Designing a nanobody against a phosphoribosyltransferase

Our target is a phosphoribosyltransferase from Alphaproteobacteria, or possibly one domain of it. The site is mainly the face of a helix, part hydrophobic and part charged, together with a neighboring loop.

Here is the target: MDSPVSRFVDRADAGRQLATHLTALGLDNPIVYALPRGGVPVASEIARALMAPLDLIMVRKIGAPGAPELALGAVVDGAAPQTVINEGVREATGAGQDYLERARAQEVIELERRRSVYLGDREPRDPAGHTAILVDDGLATGATMKAAILAMRQRNAKSICVAVPVAPRQTIVTMEGLADHVVCLHPTDRFAGVGAHYDDFHQLTDEETVGLLREIWSETTDVSAATSPVRRQVIIPPMGLIGDLCVPPNPRGLSCSPMAAAPAGSVRAT

And here is the starting nanobody: DVQLVESGGGLVQPGGSLRLSCAASESIFSYSFMAWYRQGPGEQRELVAVITVGGGTGYADSVKGRFTISRDNAKNMVYLLMSNLRPEDTAVYYCNRIRRGPWGQGTQVTVSS

Structure prediction before any mutation:
């Protein structure tokens, strides 16, 4: 079963490996958005390495009638909940408007419950003008990641980057059609579920998740303006990268534009 | 900013009923969601019921089957019919557009024998 499959030690290990690739991209003004719960340990390592803010993007799938595992759409958290619909699934299943309205209402209840647990009074960060880096511990169908991408487009993110350790190759091809950048360490033709690619893939608890978020957010509140020019250190070529020994080369004002962006509203969202 | 004014709270015995009202200062037809929240002493605000523009309703498990949210767009009103009230339903109840705009003063519901 696992003989040809690369395995990460845990989600944090995967996040550190992803961070190396993301640093090389030089993404402009990044904000890291974790899809909880599994995305949080991965995204925390990325946010640390990029010295970027960490936030959440919470997605609740709407299952099709009679086939709840089939994603009809999703509700995505934010300043106001957004709904995105997979029109192909809607046509194939014949989902009616009454069903959709009930499902939307119920998923908003669950979104608000999760928001209270993880965010409390914390306001979500506005992605406008920023590169939104969307992070999960892996993708299977990519339904929740698709919903997150479409929501970030509607919120005027300047650029969207998907970063996941593992996914089916076909799912990555789909993501490449939707996002401006896609980083996946192990796009695989032998997908046996996300957990099969981890030595430790225990079910994350709410307490564990909250603990990680509080830790990273206390670290970022200690960061003043983006630069500290009076503390510049000598950098010896080739570059040595150690916390107190290097000045980050990440000046403000740099941006990454989407390559060929689809028009806003090309997705059937309400 | 739309202003939302809650009313209809009061003191009621366990098993009793109350109907809360939320008056909007302008049309609520365009709002995707209208909602009722509650906050007990020392607790965080909890979403208890939501109604969509299309009339779909959702409820927290703690109130499902006992509370009914409704809206009257012609009167710019949202209602919460609370039945079979329990002491744990004691809270200040707030109407809101799912965390949009400032919170009103709320209306106190007290369930006590």
């Amino acid at each position: 079963m696992d003989s040809p499959v690369s395995r990460f030690v845990d989600r944090a290990d995967a996040g550190r490996q992803l961070a190396t690739h993301l640093t090389a991209l030089g993404l402009d003004n990044p904000i890291v958005y974790a899809l909880p719960r599994g995305g949080v340990p991965v995204a925390s390592e990325i946010a640390r390495a990029l010295m970027a803010p960490l936030d959440l993007i919470m997605v609740r799938k709407i299952g099709a009638p009679g086939a709840p595992e089939l994603a009809l759409g999703a509700v995505v958290d934010g300043a106001a909940p957004q709904t995105v619909i997979n029109e192909g699934v809607r046509e194939a299943t014949g989902a009616g408007q009454d069903y959709l309205e009930r499902a939307r209402a119920q998923e908003v209840i669950e979104l608000e419950r999760r928001r209270s647990v993880y965010l409390g009074d914390r306001e979500p960060r506005d992605p406008a003008g920023h590169t939104a880096i969307l992070v999960d511990d892996g993708l299977a169908t990519g339904a929740t990641m698709k919903a997150a991408i479409l929501a970030m487009r509607q919120r005027n993110a300047k650029s969207i980057c998907v970063a996941v350790p593992v996914a089916p190759r076909q799912t990555i091809v789909t993501m490449e059609g939707l996002a401006d950048h896609v980083v996946c360490l192990h796009p695989t033709d032998r997908f046996a579920g996300v957990g099969a690619h981890y030595d430790d893939f225990h079910q994350l608890t709410d307490e564990e998740t909250v603990g990680l978020l509080r830790e990273i957010w206390s670290e970022t509140t200690d960061v003043s303006a983006a630069t500290s020019p009076v503390r510049r250190q000598v950098i010896i070529p080739p570059m040595g990268l150690i916390g107190d020994l290097c000045v980050p080369p990440n000046p403000r004002g740099l941006s990454c534009s989407p390559m060929a962006a689809a028009p806003a509203g090309s997705v059937r969202a309400t | 900013d739309v202003q939302l004014v809650e009313s209809g709270g009061g003191l009621v015995q366990p098993g009793g009923s109350l109907r809360l009202s939320c008056a909007a200062s302008e049309s609520i037809f365009s709002y995707s969601f209208m909602a009722w929240y509650r906050q007990g002493p020392g607790e965080q605000r909890e979403l208890v019921a939501v109604i969509t523009v299309g009339g779909g309703t959702g409820y927290a498990d703690s109130v499902k089957g006992r509370f009914t949210i409704s809206r009257d767009n012609a009167k710019n009103m949202v209602y919460l019919l609370m039945s079979n009230l329990r002491p744990e339903d004691t809270a200040v109840y707030y109407c809101n557009r799912i965390r949009r705009g400032p919170w009103g003063q709320g209306t106190q519901v007290t369930v006590s024998s």

The structures are computed models, so every effect on binding is a prediction rather than a measurement. Numbering runs sequentially along each chain, with no antibody scheme. Edits are always in the binder, and each is made on the best design so far, which we call the incumbent.

Variant 1. We begin with V53L/T57A in CDR2. Val53 has no steady target contact, and Thr57 only grazes the target's Arg102 and Ala105. Predicted binding is improved, and this becomes the incumbent. Leu53 and Ala57 touch no more than their predecessors did, but the pose shifts, and framework Gln44 loses its hydrogen bond to the target's Ser116. The contacts at the edited positions don't explain the gain.

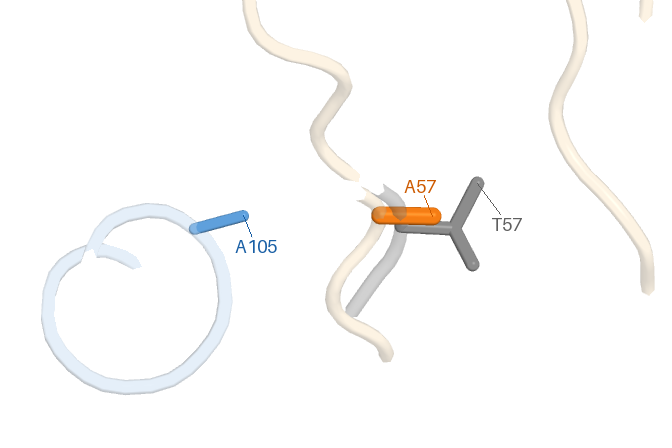
T57A near the target's Ala105, with the old side chain in gray, the new one in orange and target residues in blue. The close-ups each come from a single predicted structure, whose polar contacts are dashed; the description keeps to bonds found in a majority of the models.

Variant 2. Next comes G58F/R99E. Gly58, in CDR2, brushes the target's Ala105, Gln106 and Ile109. Arg99, in CDR3, forms salt bridges with Asp77 and Glu112, hydrogen-bonds to the Gly78 backbone, and packs against Glu112 and the like-charged Arg115. The computed effect is strongly unfavorable, and no reliable pose emerges. A bulky ring could crowd the helix, and a glutamate could repel the acidic pair, but this variant cannot separate the two.

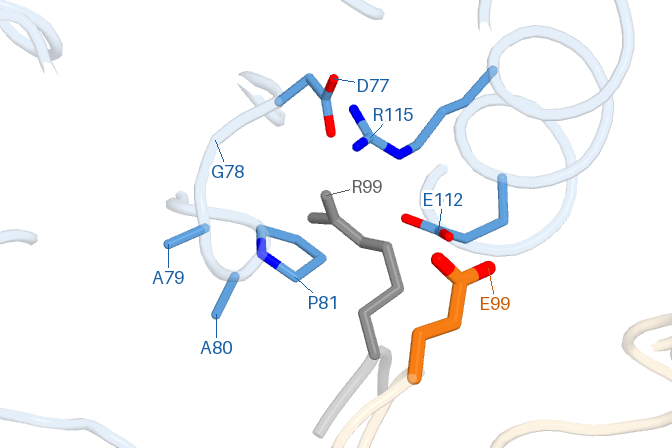
R99E overlaid on the earlier pose, near the target's Asp77, Gly78, Glu112 and Arg115.

Variant 3. In S30Y/G58T, CDR1's Ser30 has no lasting contact, while Gly58 lies lightly against the helix. Predicted affinity falls sharply, and the binder cannot be placed with confidence. Suspicion falls on position 58, since branched threonine needs more room than glycine, though Tyr30 may contribute.

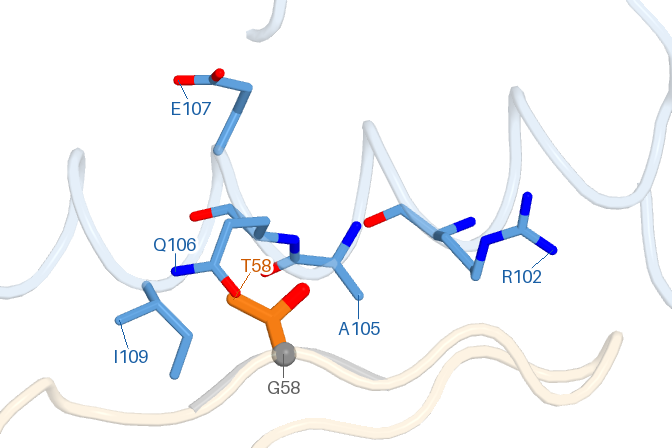
G58T overlaid on the earlier pose, beside the target's Ala105, Gln106 and Ile109.

Variant 4. Y31I replaces a CDR1 tyrosine that makes no steady contact. Modeled binding is roughly preserved, and we keep the incumbent. Ile31 doesn't engage the target either, which probably explains the indifference.

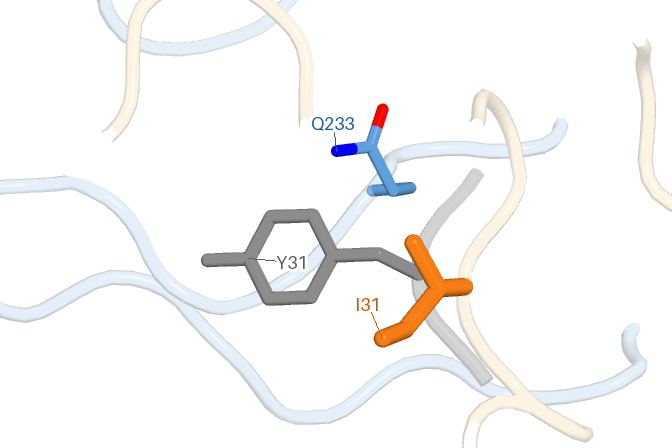
Y31I with the target's Gln233, the old binder overlaid on the new pose.

Variant 5. G58K puts a long, charged side chain where glycine skims Ala105, Gln106 and Ile109. The prediction is strongly unfavorable, with no dependable pose. This time the edit stands alone, so position 58 is responsible. Lysine presumably cannot fit where the binder passes so close to the helix.

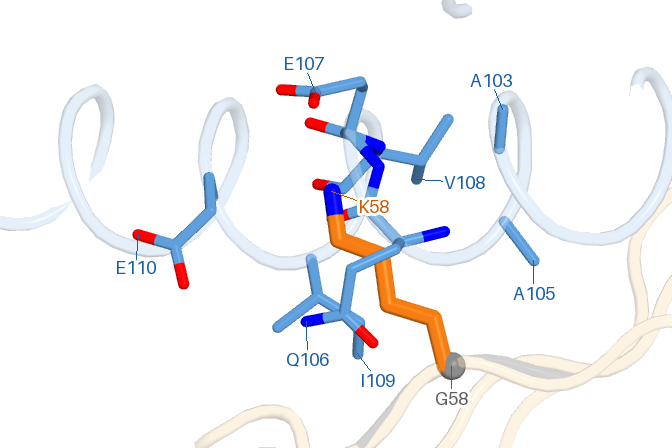
G58K overlaid on the earlier pose, beside the target's Ala105, Gln106 and Ile109.

Variant 6. Now consider S32G/G58A/R99Y. Ser32, in CDR1, just reaches the target's Arg104, Gly58 skirts the helix, and Arg99 pairs with Asp77 and Glu112. Computed affinity drops steeply. Gly32 makes no steady contact, Ala58 packs against Ala105, Gln106 and Ile109, and Tyr99 rests on Pro81, Glu112 and Arg115 without the salt bridges. The pose moves, costing the binder Tyr59's backbone hydrogen bond to Gln106 and Ile98's packing on Glu112. Even a methyl at 58 may displace the binder, but the lost charge is just as plausible a cause.

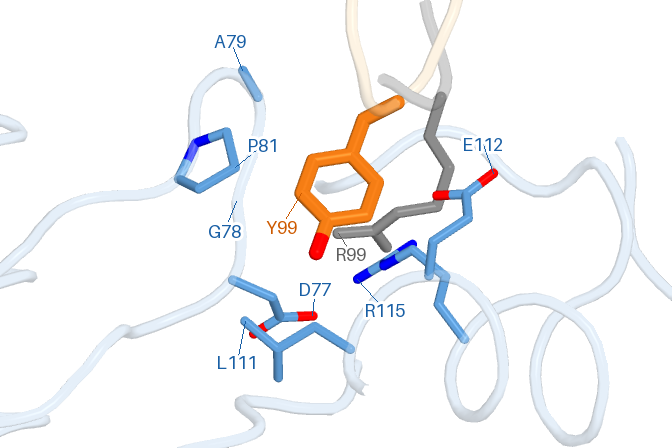
R99Y near the target's Asp77, Pro81, Glu112 and Arg115, the old binder overlaid on the new pose.

Variant 7. T52D/L53T changes two CDR2 neighbors. Thr52 hydrogen-bonds to the target's Glu101 and packs against it and Ala105, while Leu53 has no regular partner. Predicted binding is severely impaired. In a shifted pose, Asp52 gains a salt bridge with Arg104 but sits against Glu101, and the binder's Phe33 picks up Ala105. Thr53 stays out of contact. Trading a hydrogen bond for repulsion between two acids is the likely problem, although neither edit is tested alone.

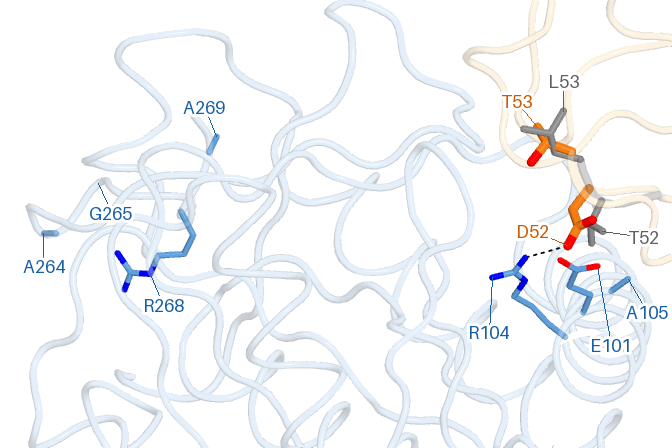
T52D/L53T, with the target's Glu101, Arg104 and Ala105.

Variant 8. Here G58F appears by itself, replacing the glycine that brushes the helix. The modeled effect is highly unfavorable, and no convincing pose is found. So phenylalanine, probably through its bulk, is enough to account for variant 2, and we cannot say what R99E did there.

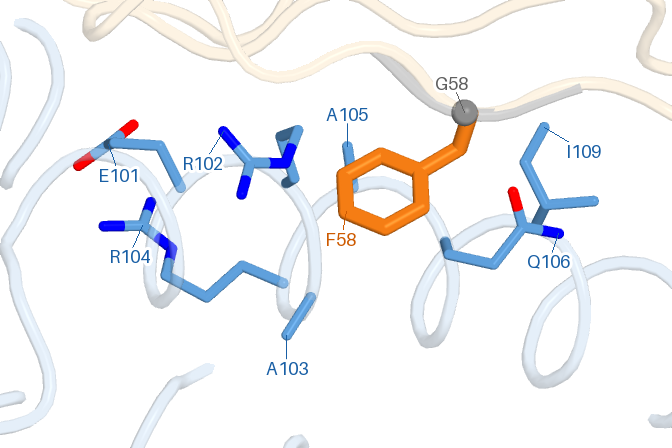
G58F overlaid on the earlier pose, beside the target's Ala105, Gln106 and Ile109.

Variant 9. F33W enlarges a CDR1 ring that lies on the target's Arg104 and Val108. Predicted affinity falls, and the incumbent stays. Trp33 keeps both contacts and adds Ala105, so the contacts don't explain the loss. Touching more of the target need not mean fitting it better.

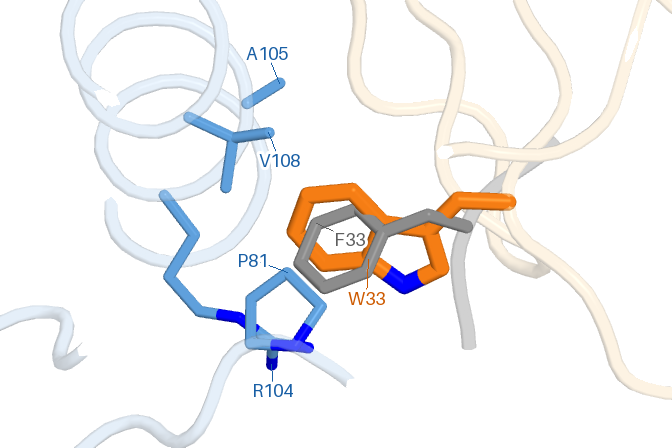
F33W among the target's Pro81, Arg104, Ala105 and Val108.

Variant 10. S32E puts an acid where serine makes only glancing contact with the target's Arg104. Computed binding improves, and we carry this edit forward. Glu32 packs against Arg104 and forms a salt bridge with it. The target's Glu101 is close too, but the attraction apparently outweighs that repulsion, perhaps because, unlike at 52, no hydrogen bond is sacrificed.

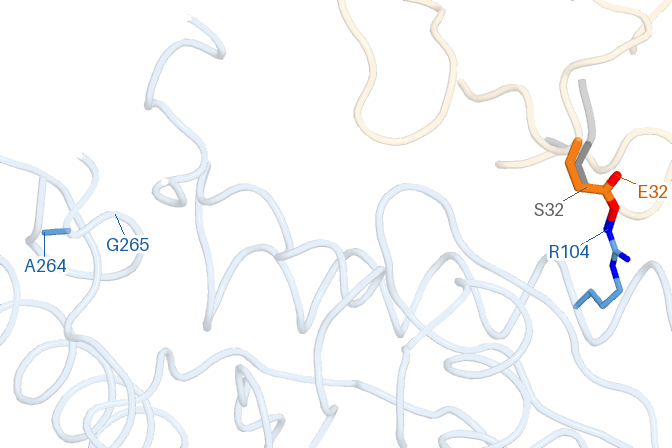
S32E beside the target's Arg104.

Variant 11. Take F29S/F33W/G101R. Neither Phe29 in CDR1 nor Gly101 in CDR3 has a steady contact, and Phe33 now rests on the target's Pro81 and Val108. The prediction is favorable, and all three edits join the incumbent. Trp33 hydrogen-bonds to the Pro81 backbone and packs against Pro81, Arg104 and Val108. The binder's Arg101 forms a salt bridge with the target's Glu123, Ser29 stays out of contact, and Ile98 loses its packing on Val108. Either new polar bond could help. Tryptophan alone did worse before Glu32 arrived, so it may depend on its surroundings, or the other edits may compensate for it.

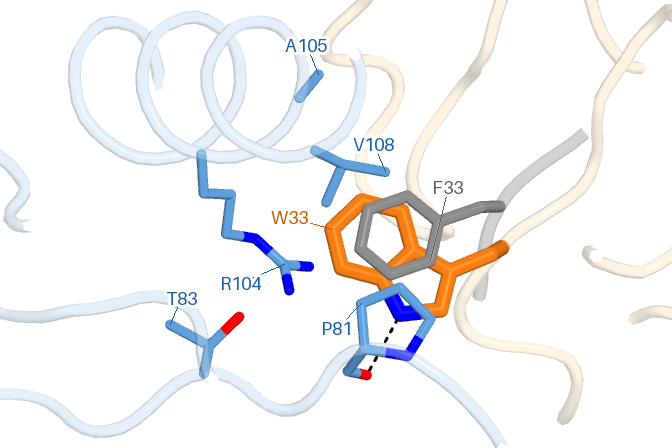
F33W with the target's Pro81, Thr83, Arg104, Ala105 and Val108.

Variant 12. W33H/I98V/R99H shrinks three side chains. Trp33 spans the target's Pro81, Arg104 and Val108, Ile98 in CDR3 packs on Pro81 and Glu112, and Arg99 bridges Asp77 and Glu112. Expected affinity falls a long way. The pose shifts, His33 retains only Val108, and Val98 exchanges Glu112 for Val108. His99 packs on Ala79, Pro81 and Arg115 and hydrogen-bonds to Glu112, Arg115 and the Gly78 backbone, but forms no salt bridge. A mostly neutral histidine probably suits this acidic spot poorly, though the smaller ring at 33 may matter as much.

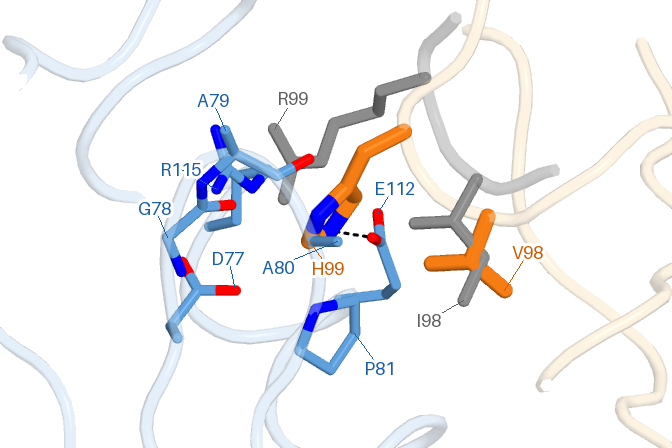
R99H/I98V near the target's Asp77, Gly78, Pro81, Glu112 and Arg115.

Variant 13. G58W brings the largest side chain to the glycine that grazes Ala105, Gln106 and Ile109. Predicted binding is badly impaired, with no trustworthy pose. As with lysine and phenylalanine, lack of room is the simplest reading.

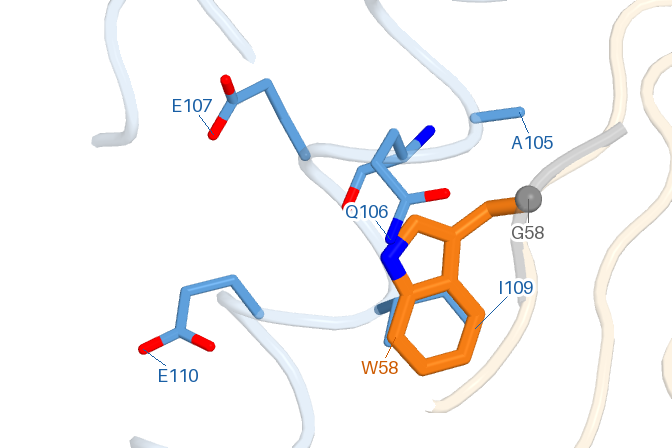
G58W overlaid on the earlier pose, beside the target's Ala105, Gln106 and Ile109.

Variant 14. In E32H/T52E/I98L, Glu32 starts out paired with the target's Arg104, Thr52 hydrogen-bonds to Glu101 and packs on Arg104, and Ile98 lies on Pro81 and Glu112. The computed effect is unfavorable, and the incumbent stands. His32 loses contact, while Glu52 takes over the salt bridge to Arg104 but presses against the like-charged Glu101. Leu98 keeps both partners. Elsewhere, Arg99 gains a hydrogen bond to the Ala79 backbone, Trp33 loses Pro81 entirely, and Val50 loses Val108. Position 32 seems the better home for an acid, though the edits are not separated.

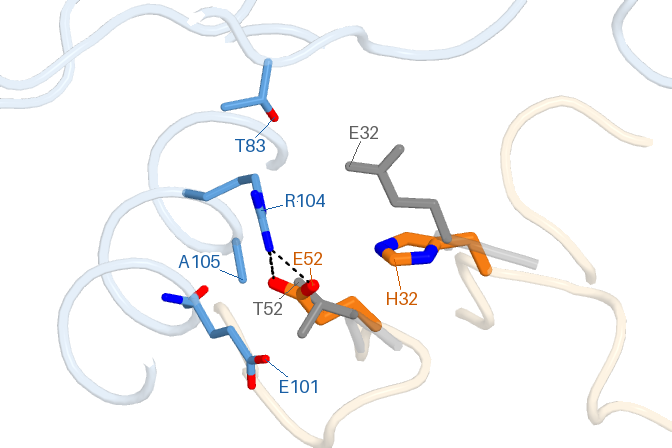
T52E/E32H, with the target's Thr83, Glu101, Arg104 and Ala105.

The best design overall is variant 11, carrying F29S/S32E/F33W/V53L/T57A/G101R. It is predicted to bind far better than the start, and its interface is modeled with confidence.

Here is its sequence: DVQLVESGGGLVQPGGSLRLSCAASESISSYEWMAWYRQGPGEQRELVAVITLGGGAGYADSVKGRFTISRDNAKNMVYLLMSNLRPEDTAVYYCNRIRRRPWGQGTQVTVSS

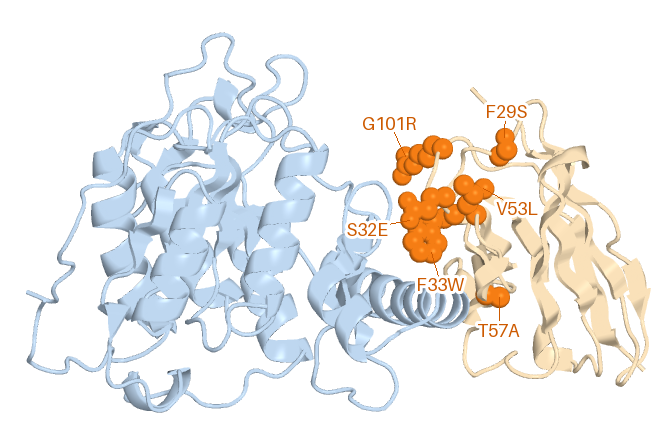
The final complex, with the target in pale blue, the binder in pale orange and side chains that differ from the start as orange spheres.

So what does this target want? The predictions favor hydrophobic side chains over the helix's Ala105, Val108 and Ile109, supplied by the binder's Leu47, Val50 and Trp33, with Trp33 and Ile98 also covering Pro81. Tryptophan at 33 is supported only in combination. Around that core they favor complementary charges: Glu32 for the target's Arg104, Arg99 for Asp77 and Glu112, and, more tentatively, Arg101 for Glu123. Neutral hydrogen bonds complete the interface, from Thr52 to the target's Glu101 and from the Tyr59 backbone to Gln106.

Above all, the predictions favor keeping glycine at 58, since every variant replacing it fares far worse. On the evidence of combined edits, they also argue against an acid at 52 and against giving up the positive charge at 99.